How does an antibody grip a patch where greasy side chains and charges of both signs lie side by side? The target, a PqqD family protein from the Terrabacteria group, poses this problem. Its strands display L8, M12, M15, V17 and A19, with M31 on a nearby loop, and among them sit the positive R10 and the negative D13. Covering hydrophobic surface is generally favorable, but a charge that loses its water needs polar partners in return.

The target sequence is: MKIKEGFLLRKMDGMGVVAPVGKASERFNGMATLNETGILLWETMQRETSRQGLIQALLAAYEVSEERAAQDVDAFLHKAREAGLVEE

The starting antibody Fv is: VH: EVQLVESGGGLVQPGGSLRLSCAASGFTLSSYAMSWVRQAPGKGPEWVANIGRNSSDKHYVDSVKGRFTISRDNAKNSLYLQMNSLRAEDTAVYYCARIDVEISAFGYWGQGTLVTVSS VL: DIQMTQSPSSLSASVGDRVTVTCRASEFVYIFLNWYQQKPGKAPKVLIYAASNLQSGVPSRFSGSGSGTDFTLTISSLQPEDFATYYCQQGWTDAFTFGQGTKLEIK

Modelled complex:
């Protein structure tokens, strides 16, 4: 799974702003924000990856339990899928 | 209610210094990046400086770099602009502005404080 | 720096008119373009963000469009309180550059 094409991440003050670009701007209105964890997961999902790959990315970058990393990944994927941003 | 109140403006000679203050209320200053924006008489706004929630993340317009320093004291809910080596072209109303990342815009502005640099 | 050029610099119009103001960026800013209204003696206030989204409390007669480098602000039916100066501002870079403004005056 990966993030669909047509979205740009802009980082500002440790937060991410996701905006549609090109044809995606015709389907999506407004912008979304990401925290530091969300930025890392978004960037990791720019290439084909798995749920476990995302968990490992968090474990490599932060001092968190595997259980907490899995919860954060699942919450991120749920929101990204609801917004139609994920290519399975 | 969000309020931003600037102070410290006044008349100063070229080469002089001023320190502007911005008192914030109605929100937690430490949760927001902040900015100074100036507007010369009869001109449009000009961005001057930004400071992130982490005070080490500072950015300046080229014309003030090395002369102006933006700073914040989150415990006092206050933003500052130290202006050194002032020039006539620095004459403007100076606004304190909150950066609202979710709209990538200056969502709230103070009333401004006038700085006049003249012999 | 990204230069923002507004057109026209000033405009005379009557209550009830449809008015259009344009803004051109010297570089691609995607949808990171905001519109502000400023009345004499007041700070600017944001009307439209991300090219086309109305800020809370802004009347629906205001609309924005465009992406990339060319952007438009439209007031569909001008009201007496709309006589002001309008500024575009790019939010793509940390430099947050403003246009020079469009002054809207009563005819």
């Amino acid at each position: 799974m990966k993030i669909k094409e047509g979205f740009l991440l802009r980082k500002m003050d440790g937060m991410g702003v996701v905006a549609p670009v090109g044809k995606a701007s015709e389907r999506f209105n407004g912008m979304a924000t990401l925290n530091e964890t969300g930025i890392l997961l978004w960037e990791t999902m720019q290439r084909e990856t798995s749920r476990q790959g995302l968990i490992q990315a968090l474990l490599a970058a932060y001092e968190v339990s595997e259980e907490r990393a899995a919860q954060d990944v699942d919450a991120f994927l749920h929101k990204a899928r609801e917004a139609g941003l994920v290519e399975e | 209610e969000v309020q931003l109140v600037e102070s410290g403006g006044g008349l100063v000679q070229p080469g002089g210094s001023l320190r502007l203050s911005c008192a914030a209320s109605g929100f937690t200053l430490s949760s927001y990046a902040m900015s100074w924006v100036r507007q010369a008489p009869g001109k449009g706004p000009e961005w001057v400086a930004n400071i992130g929630r982490n005070s080490s993340d500072k950015h300046y317009v080229d014309s003030v770099k090395g002369r102006f320093t933006i700073s914040r004291d989150n415990a006092k809910n206050s933003l500052y602009l130290q202006m050194n080596s002032l020039r006539a072209e620095d004459t403007a109303v100076y606004y304190c502005a909150r950066i609202d990342v979710e709209i990538s815009a200056f969502g709230y502005w103070g009333q401004g404080t006038l700085v006049t640099v003249s012999s | 720096d990204i230069q923002m050029t507004q057109s026209p610099s000033s405009l005379s119009a009557s209550v009830g008119d449809r008015v259009t103001v344009t803004c051109r960026a010297s570089e691609f800013v995607y949808i990171f373009l905001n519109w502000y209204q400023q009345k004499p003696g007041k700070a600017p206030k944001v009307l439209i963000y991300a090219a086309s989204n109305l800020q809370s409390g802004v009347p629906s007669r205001f609309s924005g469009s465009g992406s990339g480098t060319d952007f438009t602000l439209t007031i569909s039916s001008l009201q007496p309180e709309d006589f002001a100066t309008y500024y575009c501002q790019q939010g793509w870079t940390d430099a947050f550059t403003f246009g020079q403004g469009t002054k809207l005056e009563i005819k």

Numbering runs sequentially along each chain. Binder residues are marked heavy or light, and unmarked residues belong to the target. All structures and binding effects here are computed, so they are plausible guesses rather than measurements.

At the start, light G91, W92 and T93 hydrogen-bond to the target's R10 through their backbone, and light D94 forms a salt bridge with it. Heavy R53 pairs with D13, while CDR-H3 and CDR-L1 cover much of the hydrophobic surface. Each round is compared with the parent, the best design so far.

What happens with heavy V101→P / light W92→F? Predicted affinity decreases, and the parent stays. In CDR-H3, the valine lies against M12 and M15, whereas proline reaches only M15. In CDR-L3, phenylalanine preserves the tryptophan's contacts with L8 and R10. Lost methionine packing is a plausible cause, though the two substitutions are not tested apart.

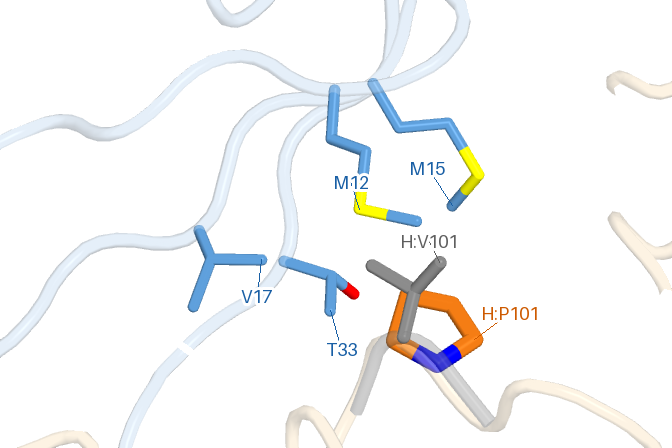
Heavy V101→P, with the old side chain in gray, the new one in orange, and target M12, M15, V17 and T33 in blue. These views use one predicted model apiece and draw its polar contacts as dashes; the text counts only contacts that most of the models share.

How much does one carbon matter in heavy I103→V? The modelled interface deteriorates, so the substitution is dropped. This CDR-H3 isoleucine only grazes M31, yet with valine the complex cannot be placed reliably. So faint a contact does not explain the result.

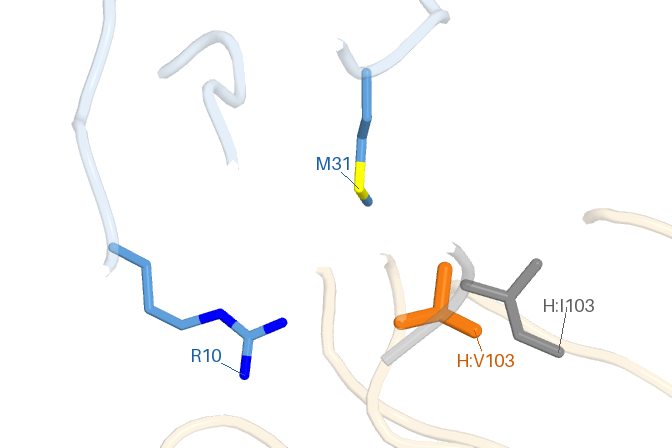
Heavy I103→V, shown with target R10 and M31.

What does removing a charge with heavy E102→A do? Predicted affinity is essentially unchanged, and the parent is retained. Glutamate and alanine both just brush M31 and T33 from CDR-H3, which suggests that the carboxylate contributes little. Neighboring heavy V101 loses its contact with M12, at no evident net cost.

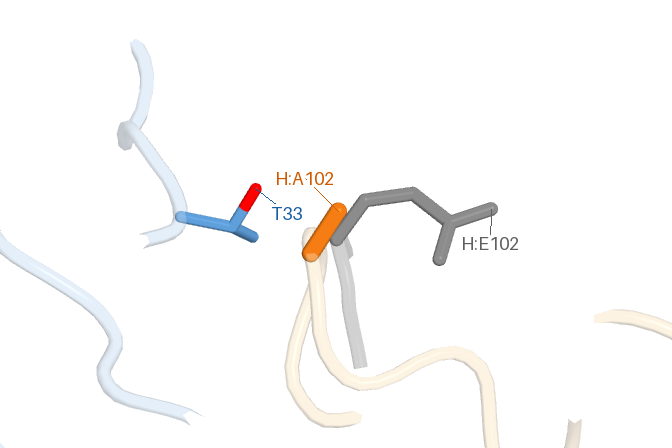
Heavy E102→A beside target T33.

How does heavy Y32→H / light N53→S fare? The pair is superior by the score and becomes the parent. In CDR-H1, histidine comes just within reach of D13, where tyrosine has no steady contact. In CDR-L2, asparagine skims N29 and G30, and serine only G30. These marginal contacts neither explain the gain nor show which substitution supplies it.

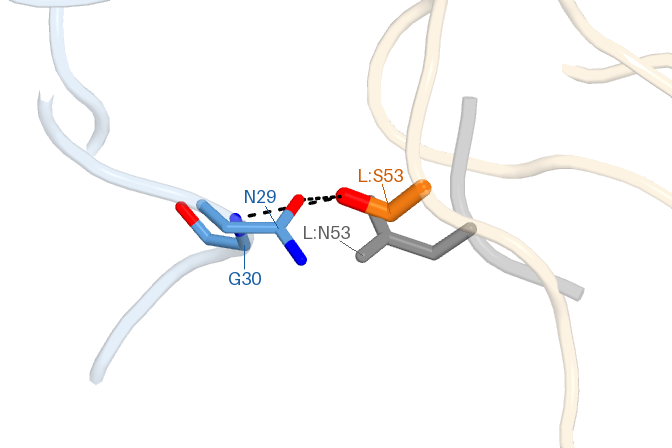
Light N53→S near target N29 and G30.

What follows when a ring gives way to a branched chain in light F32→I? This is predicted to weaken binding greatly, and it is discarded. The CDR-L1 phenylalanine rests on R10, V17, A19 and M31, in the middle of the site, while the isoleucine variant has no dependable binding geometry. A broad, flat ring probably spans this surface in a way that isoleucine cannot.

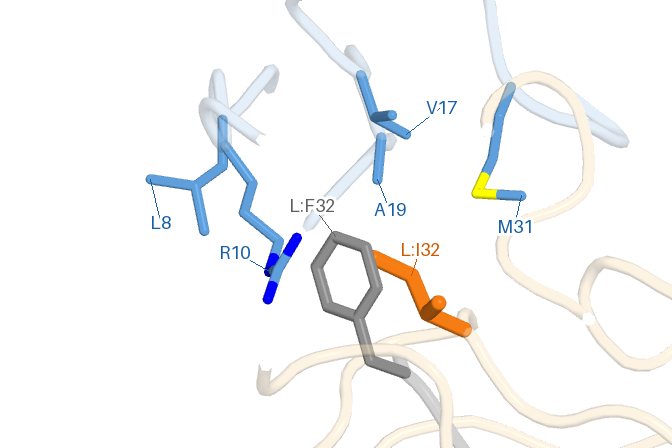
Light F32→I among target L8, R10, V17, A19 and M31.

And what of exchanging a hydroxyl for hydrocarbon with heavy S104→L? The modelled interface improves, and leucine is carried forward. Serine at this CDR-H3 position hardly reaches M12, V17 and M31, whereas leucine settles against R10, M12 and V17. Light F32 also gains contact with L8, and light D94 with M12. The likely benefit is that a nonpolar side chain now fills space over a largely nonpolar surface.

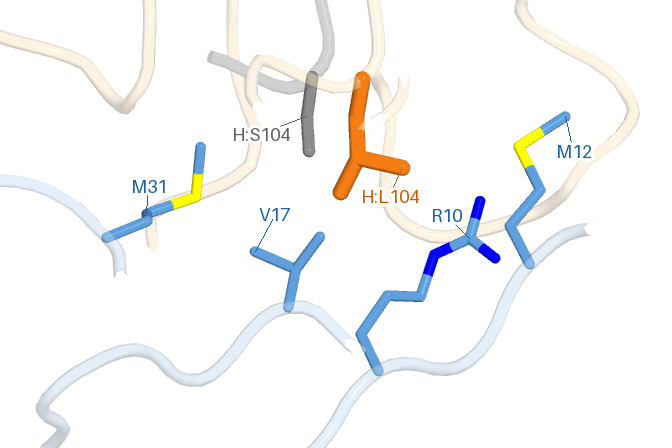
Heavy S104→L with target R10, M12, V17 and M31.

Where does heavy G52→L / N54→K / L104→F lead? It is level with the parent by the score and is not adopted. Phenylalanine keeps the contacts of heavy L104 with R10, M12 and V17. In CDR-H2, the new leucine presses on D13, which glycine scarcely meets, and the lysine finds no steady partner. Heavy E102 gains contact with T33 and heavy D57 no longer sits near the like charge of D13, but heavy R53 loses M15. Gains and losses may cancel.

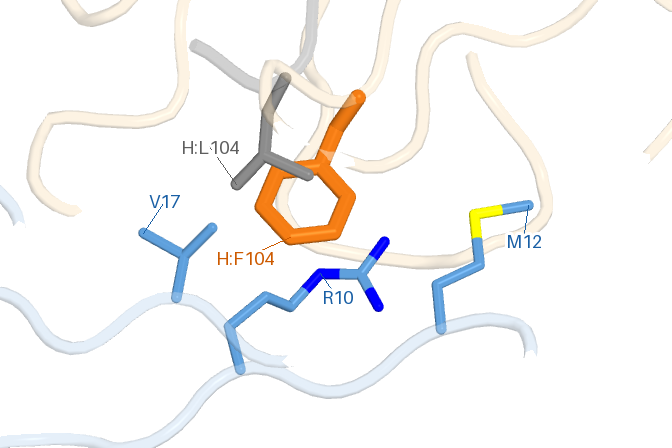
Heavy L104→F with target R10, M12 and V17.

What difference does the smaller side chain of heavy L104→V make? Predicted affinity holds steady, and leucine stays. Valine still covers M12 and V17 but trades R10 for M31. Elsewhere, light I31 picks up P20 and light D94 loses M12. The position seems to need hydrophobic character more than one exact shape.

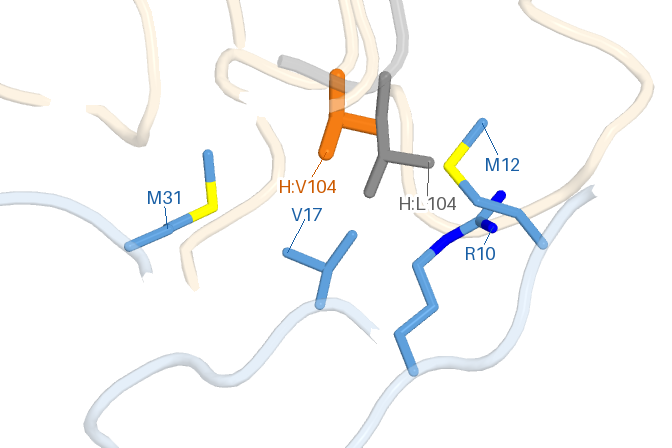
Heavy L104→V alongside target R10, M12, V17 and M31.

How does the complex respond to heavy R53→H / light F32→Y / light F96→G? The set is predicted to destabilize it severely and is rejected. In the parent, heavy R53 forms the salt bridge to D13, light F32 lies on L8, R10, A19 and M31, and light F96 in CDR-L3 covers M12. The variant yields no trustworthy arrangement to inspect. Histidine is shorter and mostly neutral, tyrosine adds a hydroxyl, and glycine removes a ring, so any of them could contribute.

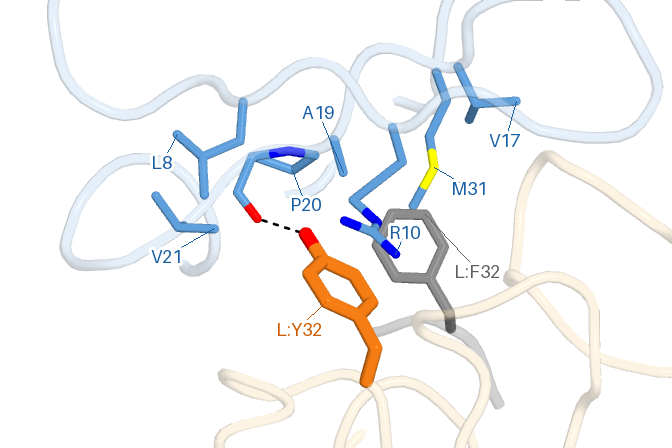
Light F32→Y amid target residues including L8, R10, A19 and M31.

What should we expect from heavy H32→Y / light G91→Y? Predicted affinity decreases sharply, leaving the parent in place. The heavy substitution restores the starting residue at a position with no steady contact in this parent. Light G91, however, hydrogen-bonds to R10 through its backbone, and a bulky ring there may crowd or reshape CDR-L3. That remains an inference, because the variant's placement on the target is uncertain.

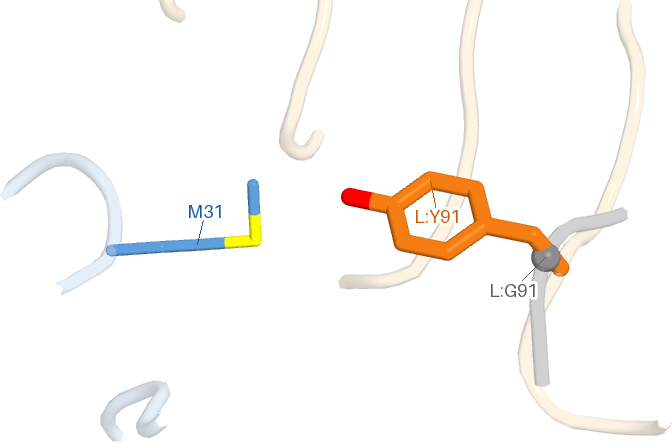
Light G91→Y, shown with target M31.

What comes of heavy G52→Y / V101→P / A105→S? The modelled interface deteriorates markedly, and none of the three is kept. Tyrosine adds packing against M12 and D13, while serine, like the alanine before it, makes no lasting contact. Proline again holds M15 and lets go of M12. Heavy A33 also loses D13 and light D94 loses M12, although contacts appear elsewhere, including a hydrogen bond from light S53 to the G30 backbone. Proline has now featured in two setbacks, which casts suspicion on it without isolating it.

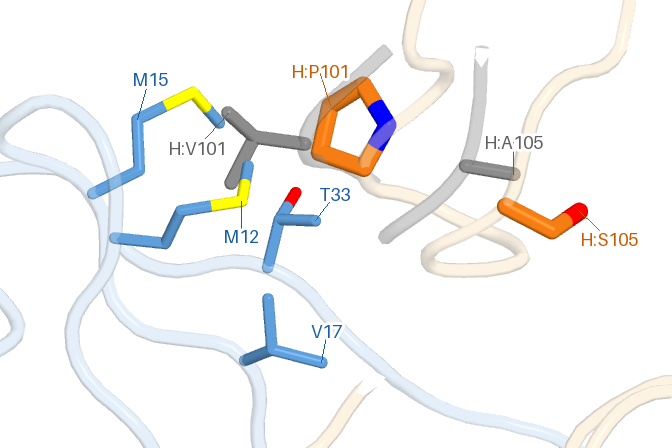
Heavy V101→P / A105→S with target M12, M15, V17 and T33.

How does heavy N50→D / L104→I compare? Predicted binding is about the same, so the parent stands. The CDR-H2 asparagine only flanks M12, and aspartate has no steady contact. Isoleucine retains R10 and V17 but gives up M12, as does light D94, while light I31 gains M31. Every hydrophobic residue tried at heavy 104 contacts V17, which may be the anchor that matters.

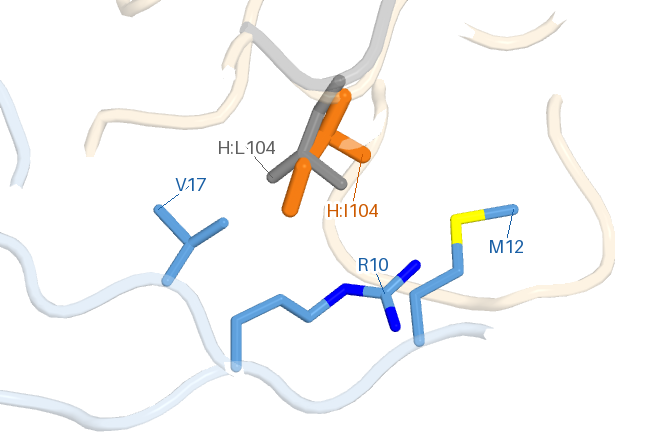
Heavy L104→I next to target R10, M12 and V17.

What is the effect of heavy G52→F / heavy E102→A / light W92→L? Together they are predicted to strengthen binding, and they form the new parent. Phenylalanine lies against M12 and D13, where glycine offers almost nothing, and heavy D57 is no longer close to the like charge of D13. Alanine remains at the fringe. Leucine gives up the tryptophan's packing on L8 and R10 but keeps the backbone hydrogen bond to R10. The new ring is an appealing explanation, since the alanine alone is neutral in an earlier parent, but the credit belongs to the set.

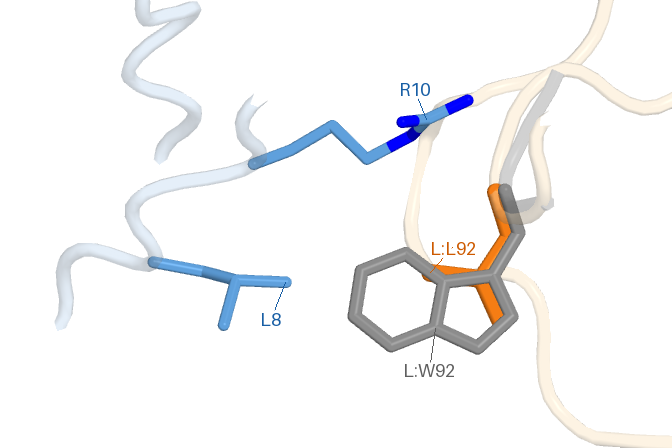
Light W92→L beside target L8 and R10.

What does a positive charge bring in heavy F52→R? Predicted affinity decreases steeply, and phenylalanine stays. Arginine still contacts M12 and D13, but heavy R53 loses its salt bridge to D13, heavy A33 loses D13, and heavy L104 loses M12. A second arginine near the aspartate apparently disturbs the existing pairing, so an opposite charge on the target does not guarantee a gain.

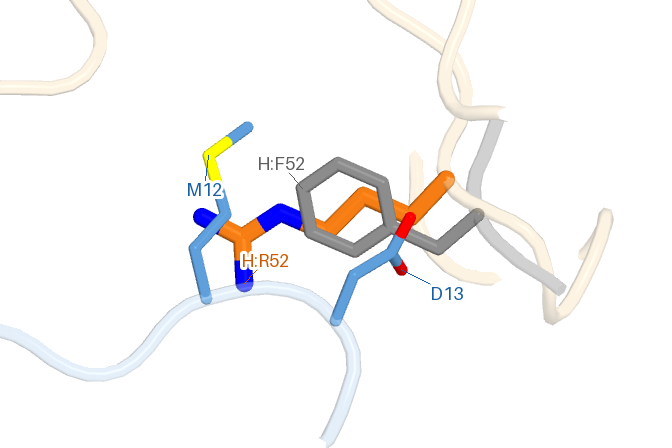
Heavy F52→R with target M12 and D13.

How does a lysine in CDR-L2 fare, with light S53→K? The modelled interface is neither better nor worse, and serine is retained. Lysine lies along N29 and G30, whereas serine merely brushes G30. At this edge of the site, the added contact may only repay the cost of restraining a flexible side chain.

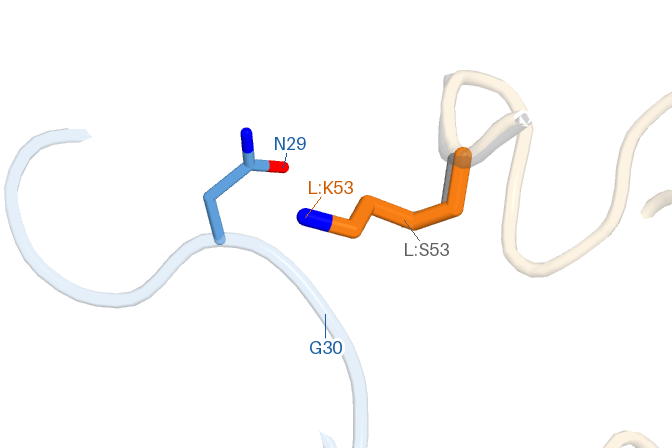
Light S53→K near target N29 and G30.

What about heavy R53→K / light Y30→R? The pair is far inferior by the score and is set aside. Lysine keeps the hydrogen bonds and packing with D13 but loses the salt bridge, despite its positive charge. In CDR-L1, arginine still meets L8 and V21, but places a charge beside hydrophobic groups that the tyrosine ring covers in the parent. Either change, or both, could account for the loss.

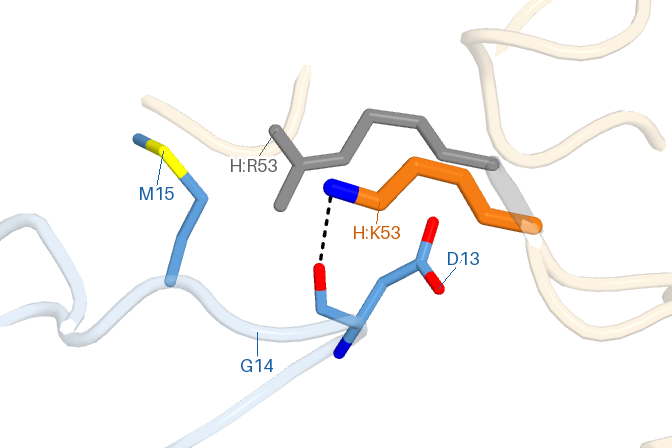
Heavy R53→K with target D13, G14 and M15.

What happens when an acid turns neutral in light D94→T? This is predicted to destabilize the complex substantially, so aspartate stays. The aspartate forms a salt bridge with R10 and leans on M12, while threonine hardly reaches either. Light G91 also loses its hydrogen bond to R10, and heavy I99 its contact with M12. The charge pair appears to hold the surrounding contacts in register.

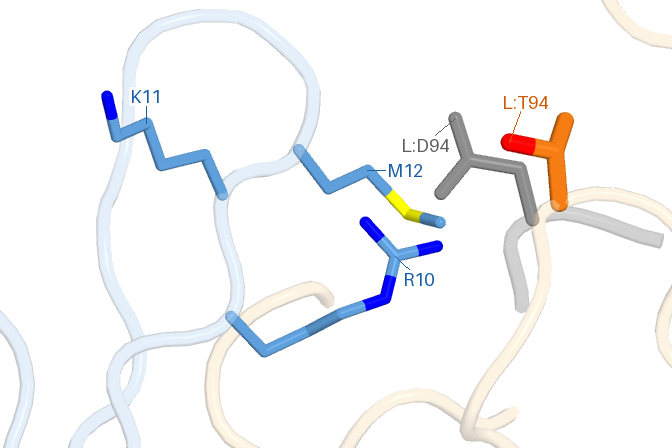
Light D94→T beside target R10, K11 and M12.

And if that charge is reversed, with light D94→R? Predicted affinity again decreases greatly, and the parent is unchanged. Arginine makes only glancing contact with R10 and M12. The same neighboring contacts disappear, and heavy L104 loses R10 as well. Repulsion may add to the damage, but the threonine result suggests that losing the carboxylate is enough.

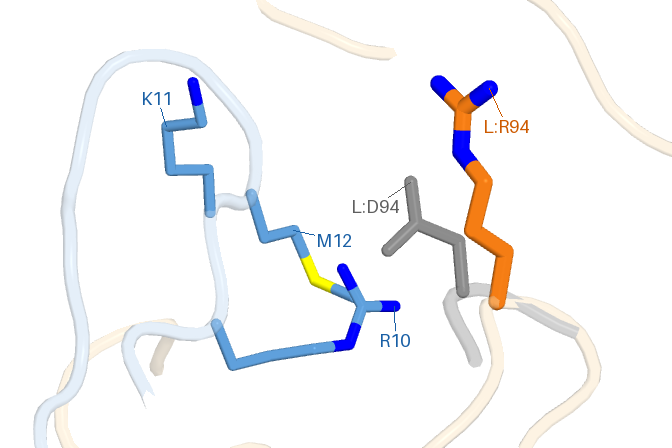
Light D94→R beside target R10, K11 and M12.

The best design overall carries heavy Y32→H / G52→F / E102→A / S104→L and light N53→S / W92→L. It is far superior to the start by the score, and its interface is predicted with confidence.

Its sequence is: VH: EVQLVESGGGLVQPGGSLRLSCAASGFTLSSHAMSWVRQAPGKGPEWVANIFRNSSDKHYVDSVKGRFTISRDNAKNSLYLQMNSLRAEDTAVYYCARIDVAILAFGYWGQGTLVTVSS VL: DIQMTQSPSSLSASVGDRVTVTCRASEFVYIFLNWYQQKPGKAPKVLIYAASSLQSGVPSRFSGSGSGTDFTLTISSLQPEDFATYYCQQGLTDAFTFGQGTKLEIK

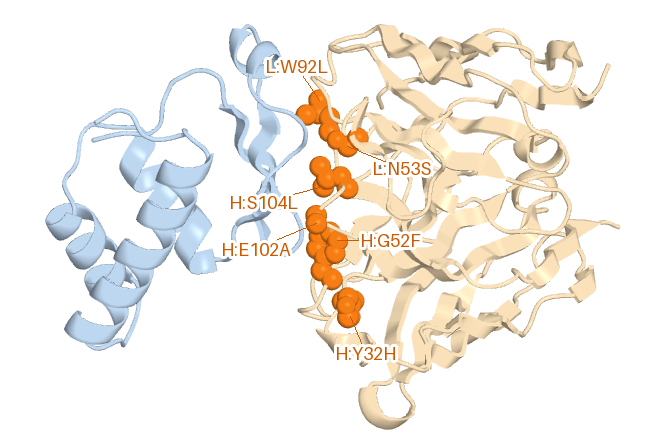
The whole final complex, with the target in pale blue, the binder in pale orange, and side chains that differ from the start as orange spheres.

What, then, does this target want from a binder? The predictions favor a specific partner for each of its central charges. R10 is best served by aspartate at light 94, together with the backbone of light 91 to 93, where glycine is the safer choice at 91 and a ring is dispensable at 92. D13 is served by arginine at heavy 53, although its replacements are tested only alongside other substitutions.

Around those charges, the predictions favor nonpolar cover. That means phenylalanine at light 32 and a hydrophobic residue at heavy 104, where leucine and valine do about equally well. Phenylalanine at heavy 52 probably helps too, joining heavy I99, heavy V101 and light F96 around M12, while light Y30 covers L8 and V21. Heavy 102 and light 53 tolerate the changes tried.

The predictions argue against removing or reversing the charge at light 94, adding arginine at heavy 52, replacing the ring at light 32 with isoleucine, and shortening heavy I103. With less certainty, they also disfavor proline at heavy 101 and a bulky side chain at light 91.